# Shaping a minibinder against a RimI-like acetylase

The target is the ribosomal protein S18 acetylase RimI-like enzyme from Bacteroidales.

Target sequence: MKPYSSYEIKNIKDKWYSPFREIYTTSFPVFEQRSPKQQSDAFKDSHYHLSAWIDGEKLLSFVSYWDFEGYIYIEHLAVNPELRGQNIGSQMLDAFADEVKKTVILEIDPLIDEVSEKRLAFYEKLGYKINKYKHTHPAYNKDYKPHNLVVLSLYEELKDEEYQQFYNDLVHIVMKDY

Starting binder sequence: MSKDASDYYLAFQFYDPDRGVYVFAFKRKDDDDDDDDDIYIFIYLAFFDDVDFTDEELERRAEYQLERYLPR

Modelled complex:
Amino acid sequence: MKPYSSYEIKNIKDKWYSPFREIYTTSFPVFEQRSPKQQSDAFKDSHYHLSAWIDGEKLLSFVSYWDFEGYIYIEHLAVNPELRGQNIGSQMLDAFADEVKKTVILEIDPLIDEVSEKRLAFYEKLGYKINKYKHTHPAYNKDYKPHNLVVLSLYEELKDEEYQQFYNDLVHIVMKDY
Amino acid sequence: MSKDASDYYLAFQFYDPDRGVYVFAFKRKDDDDDDDDDIYIFIYLAFFDDVDFTDEELERRAEYQLERYLPR
């Protein structure tokens, strides 16, 4: 298995942007996706980064994240569907956490079924802690409902002030406009 | 379109190996089968981790995602 080696996709003209879009559009429900314009706008924000794990001519996986002063927020994480069954998701996530050396925040679906519970267990094995906050992610499109999600944070549950800072950044920076 | 996921039923499902996604086609319960205007809502599931799920677990997840897909 090839070691993780990140490459940053910085704009829509990068040769890896189209391969990224192919994985992105099939890996997330449409209501969790940035439109092409929202994606282009995210690239213009200095907090936003799109990191891809590339092996030769193949994009293996990517993480899109927002690098804030006190923490990292992972917005989207996906593995090339051709490479499922090779533990690439956990390897990338571990290597990413080691590289950034900050608190990492991410969101999962509510614990309403066996799928969500198994996914929580996956993150807990990697050191993530479930947070108590009643959390709603703004909709990417006005036609969809806001998303009730569960917040996870690496190693420690967020203090109230840290959660409030994350929520303010999510609403005003990550999900600004519309 | 109905705002309530309970107004729909799962008509068929399959795995698309080319895209690595599970596909679920939902149809409205009160839709009369005597016309040609069948309309399906397609829900796609993909996962980045290698956790195994049963067909029943995947169907329940697809029903949840249908609730999120339906408009406000």

Nothing was measured in a lab: the structures and the effect of every swap were computed.

## The binder's loop and tail

Design 1 swapped F53Y and R72Q in the starting binder and was predicted to strengthen binding. Y53 lay against target V115 and K118, as phenylalanine had. At the binder's tail, Q72 stayed beside target Y144 and K145 and added a hydrogen bond to the Y144 backbone. Removing a positive charge near a lysine may also have helped. Both swaps entered the running best.

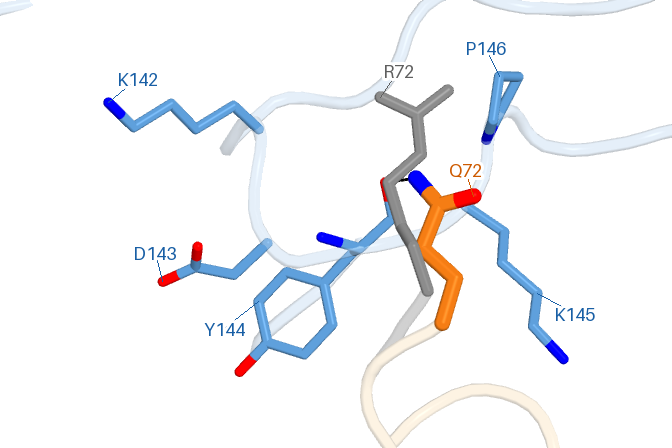
R72Q beside target Y144, K145 and P146, with the old side chain gray, the new one orange and target residues blue. Here and below, any dashes link polar atoms that lie close in one sampled model; the discussion ignores those that don't recur across predictions.

Design 2, with D49R and Y69F, was expected to reduce affinity sharply and was dropped. The complex could no longer be placed reliably. Binder D49 had formed a salt bridge with target R84, so reversing its charge was a plausible cause, though Y69 also lost its hydroxyl near target V30 and F31.

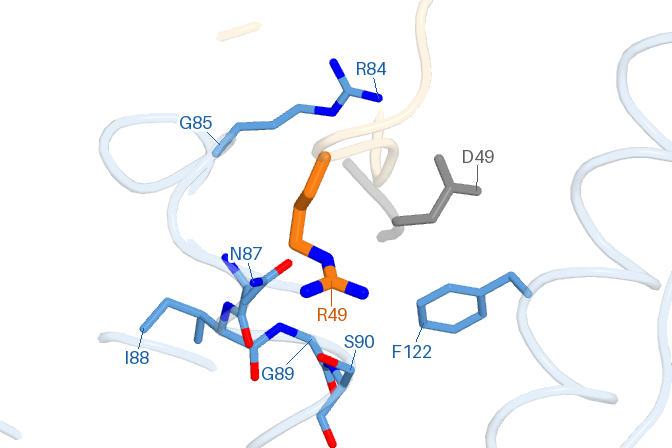
D49R, laid onto the earlier pose, near target R84, N87 and F122.

Design 3 combined S6K, D50E and Y53F, leaving predicted affinity about the same. Binder D50 had hydrogen-bonded to the backbone of target G85, Q86 and N87; the longer glutamate paired with target R119 instead, perhaps an even trade. Binder position 53 kept its contacts, and position 6 had no lasting ones. The running best stood.

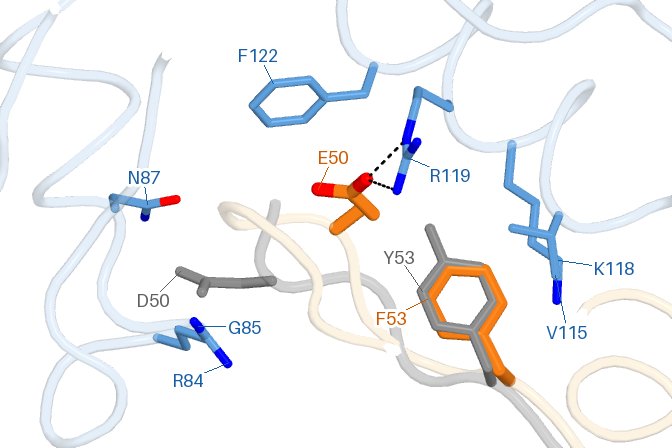
D50E and Y53F among target R84, N87, V115, K118 and R119.

## Around target S27 and D113

Design 4 introduced Y44N, R61H and E63L and was expected to enhance affinity. Binder Y44 had only grazed target T26, whereas the compact, polar N44 hydrogen-bonded to target S27 and the V79 backbone and rested against P81. Binder H61 replaced salt bridges to target D109 and D113 with a hydrogen bond to D113, while L63 made no sustained contact. The binder also shifted its pose, further obscuring each swap's share. All three were carried forward.

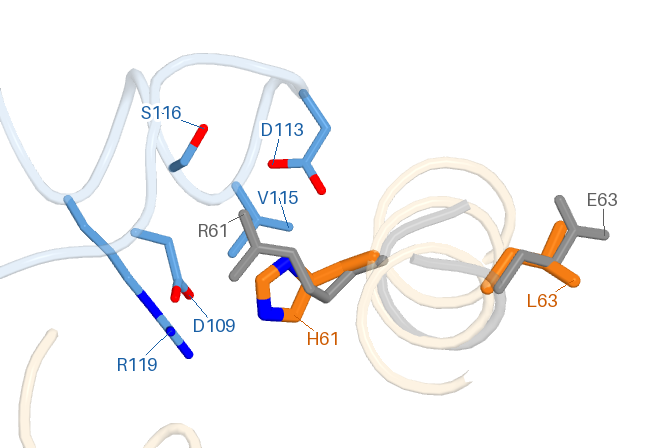
R61H and E63L, with target D109, D113, V115 and R119.

With R19S and N44L, design 5 was predicted to bind about as well as the running best, and was not kept. Binder position 19 remained marginal. Leucine could not make N44's side-chain hydrogen bonds, but binder A46 regained target S27 and F47 regained R84 and V115. These recovered contacts may have compensated.

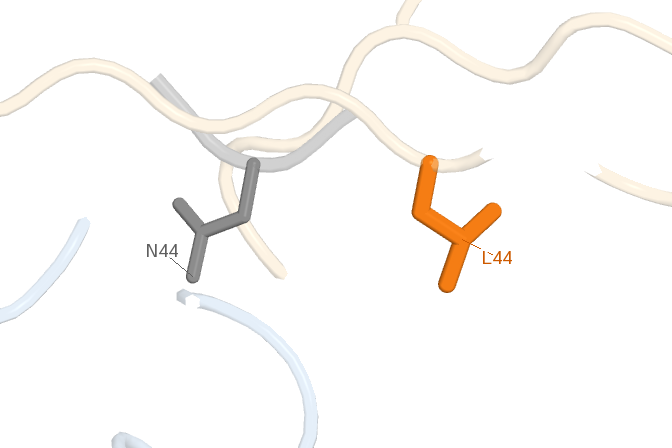
N44L, with the old binder laid onto the new pose and no target residue close enough to draw.

Design 6 carried M1F and R60W, with little change in expected affinity. Binder W60 leaned on target D113, which arginine had only brushed, and F1 found no steady partner. Elsewhere, binder N44 lost its bond to target S27 while A46 gained contact there. Neither swap was retained.

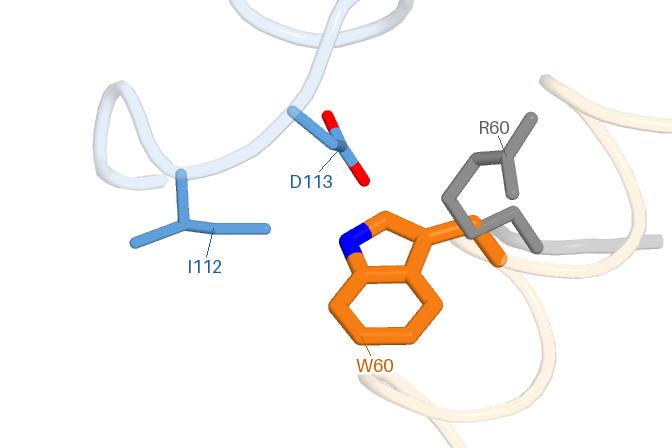
R60W beside target I112 and D113.

## The binder's third strand and its neighbors

In design 7, F42L and Y53F were predicted to strengthen binding and joined the running best. Binder L42 still touched target T26, and F53 still covered target V115 and K118. A hydrogen bond appeared between binder H61 and target R119, but the swapped residues' own contacts did not explain the gain.

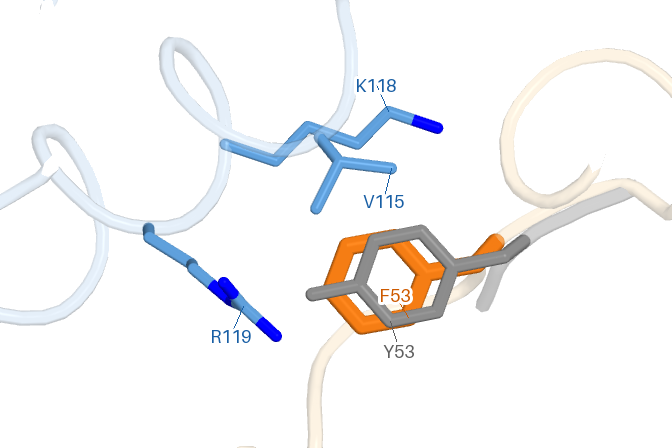
Y53F beside target V115, K118 and R119.

Design 8 paired L45W with R68Y and left predicted binding essentially unchanged. Binder L45 had rested on target R84; tryptophan lay against target V115 and R119 instead. Binder Y68 gave up salt bridges to target E32 and D109, kept F31 and reached K145 and H147. Aromatic packing may have offset the lost charge pairs. The running best stayed.

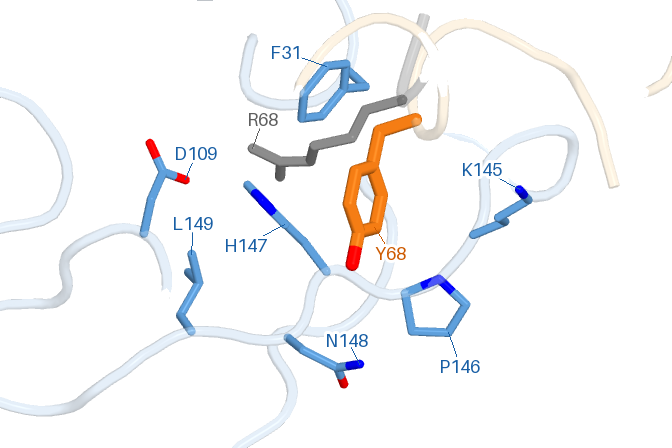
R68Y among target F31, D109, K145 and H147.

Design 9, containing I43L and A46L, was expected to reduce affinity and was set aside. Binder position 43 lost only a glancing contact with target R119. Binder A46 had nestled against target V79, P81 and R84, but leucine lost V79, and binder N44 lost its bond to that residue's backbone. The larger side chain probably crowded a snug site.

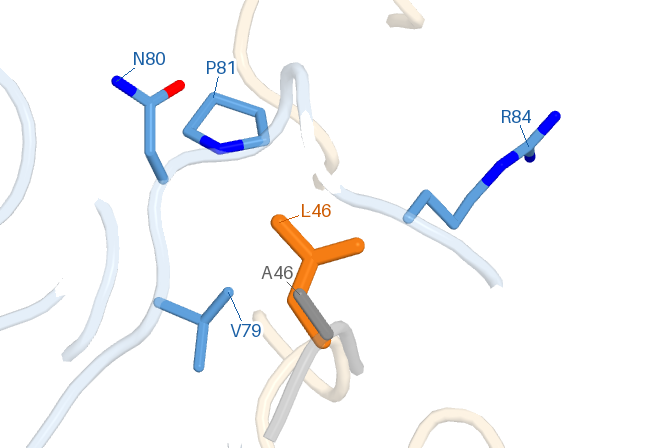
A46L beside target V79, P81 and R84.

## The binder's helix and the loop before it

The swaps in design 10, L45A and E57L, were predicted to weaken binding greatly and were discarded. Binder A45 no longer reached target R84. Binder L57 still touched target E114 and K118 but could not reproduce glutamate's salt bridge to K118. Leaving that lysine beside a nonpolar group may have been costly, though the two losses could not be separated.

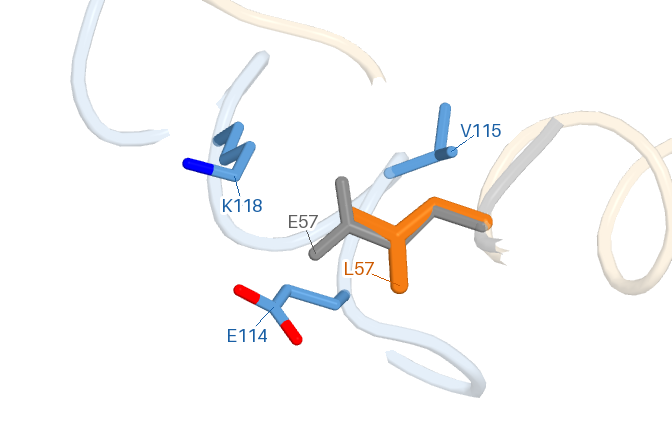
L57 replacing E57 beside target E114, V115 and K118.

Design 11 made the swaps R60K and H61Y and was expected to reduce affinity, so neither was kept. Binder K60 lacked the salt bridge that R60 had by then formed with target E114. Binder Y61 hydrogen-bonded to target D109 and R119 but lost D113, suggesting that its longer ring overshot histidine's partner.

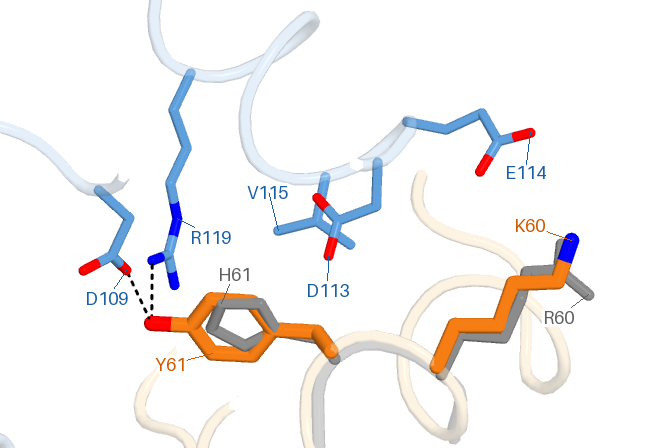
H61Y and R60K near target D109, D113, E114 and R119.

For design 12, N44M and F47T, the prediction was much weaker binding, and the running best was retained. Binder F47 had been filling a largely hydrophobic pocket of target L77, V79, G89, L93, F122 and Y123, much of which F48 had occupied at the start. The small, polar T47 left it and hydrogen-bonded to target R84. M44 lost asparagine's contacts, but since a similar loss was tolerated in design 5, removing the phenylalanine was the likelier cause.

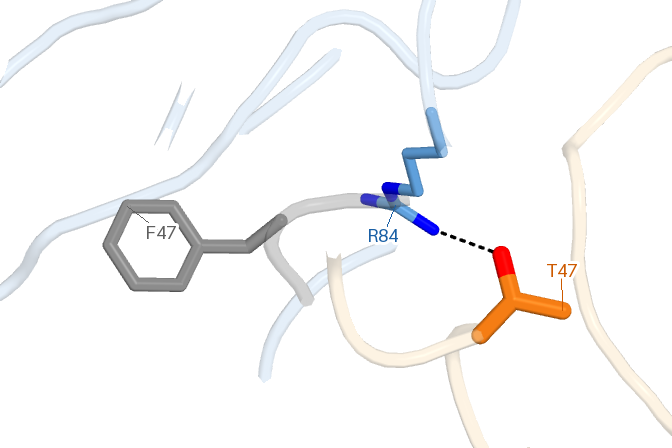
F47T near target R84, with the old binder laid onto the new pose.

Design 13 brought together E57Q, H61N and P71I, with no appreciable change in predicted affinity. Binder Q57 held target K118 through a hydrogen bond, N61 preserved the bond to target D113, and I71 just skimmed target K145. Neutral polar groups thus seemed adequate at positions 57 and 61. None was carried forward.

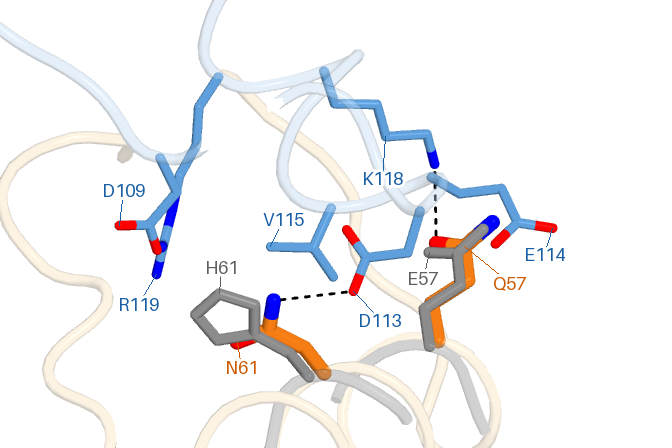
H61N and E57Q with target D113, E114, V115 and K118.

Design 14 swapped L45T and R60G and was expected to enhance affinity, becoming the running best. Binder T45 made only faint contact with target R84, while binder Y15 gained packing against that arginine, perhaps using the freed space. G60 surrendered the salt bridge to target E114. That bridge was evidently dispensable, which pointed toward H61Y as the trouble in design 11. The contacts did not fully account for the gain.

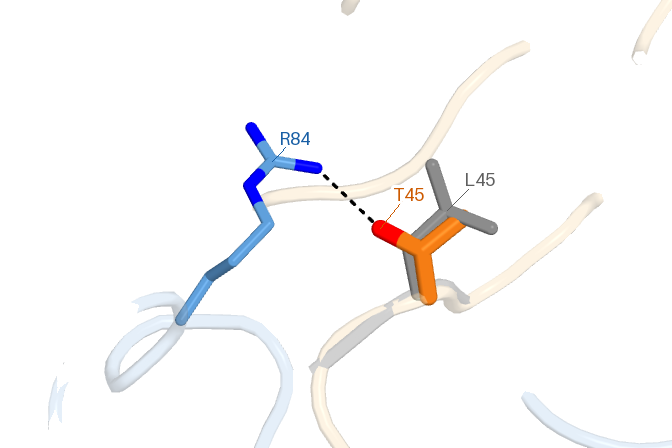
L45T beside target R84.

Design 15, with F53I and Y69L, was predicted to weaken binding and was not adopted. Binder I53 kept target V115 but lost K118; L69 kept target F31 but exchanged V30 for Y144. Binder H61 also lost its bond to target R119. Flat rings may have covered these patches better than branched side chains.

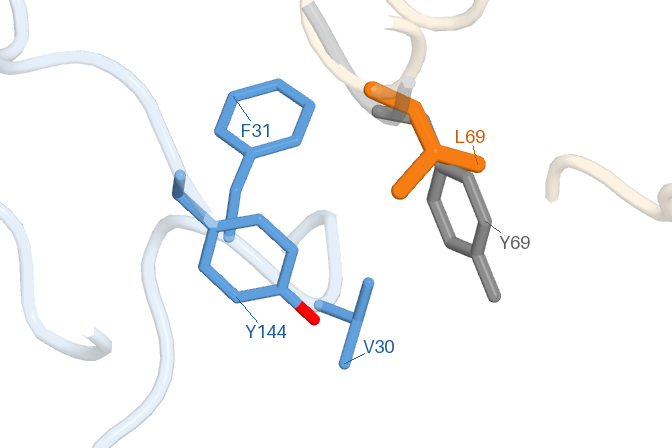
Y69L among target V30, F31 and Y144.

## What the target asks of a binder

The overall best was design 14, carrying F42L, Y44N, L45T, R60G, R61H, E63L and R72Q. Its interface was modelled with confidence, and it was predicted to bind far more strongly than the starting binder.

Final binder sequence: MSKDASDYYLAFQFYDPDRGVYVFAFKRKDDDDDDDDDIYILINTAFFDDVDFTDEELEGHALYQLERYLPQ

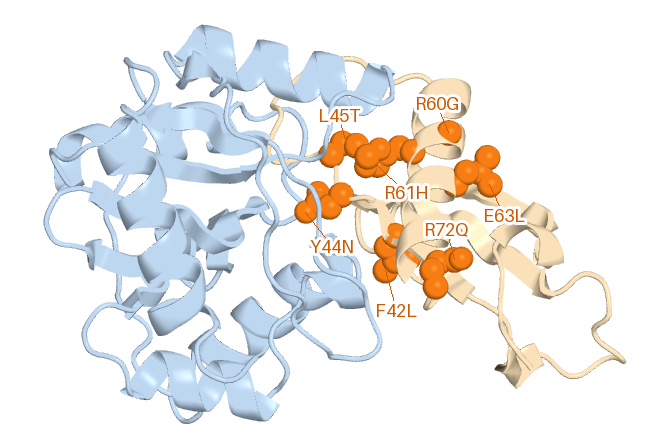
The final complex, target pale blue and binder pale orange, with side chains that differ from the start shown as orange spheres.

Because swaps came in groups, the preferences at single positions were inferences. The predictions favored an aromatic anchor at binder F47, in the pocket lined by target L77, V79, L93, F122 and Y123, with binder F48 alongside. Around it, they favored a small residue at binder 46, aspartate at 49 near target G89 and S90, and asparagine at 44 facing target S27, although leucine was tolerated there.

Farther along the binder, they favored a ring at 53 over target V115 and K118, glutamate or glutamine at 57 for K118, histidine or asparagine at 61 for D113, and tyrosine at 69 against V30 and F31. Binder positions 45 and 60 needed no large side chain.

The changes to avoid, each part of a design with lower predicted affinity, were shrinking the binder's anchor, enlarging 46, placing a positive charge at 49, making 57 nonpolar, putting tyrosine at 61, and removing the rings at 53 and 69.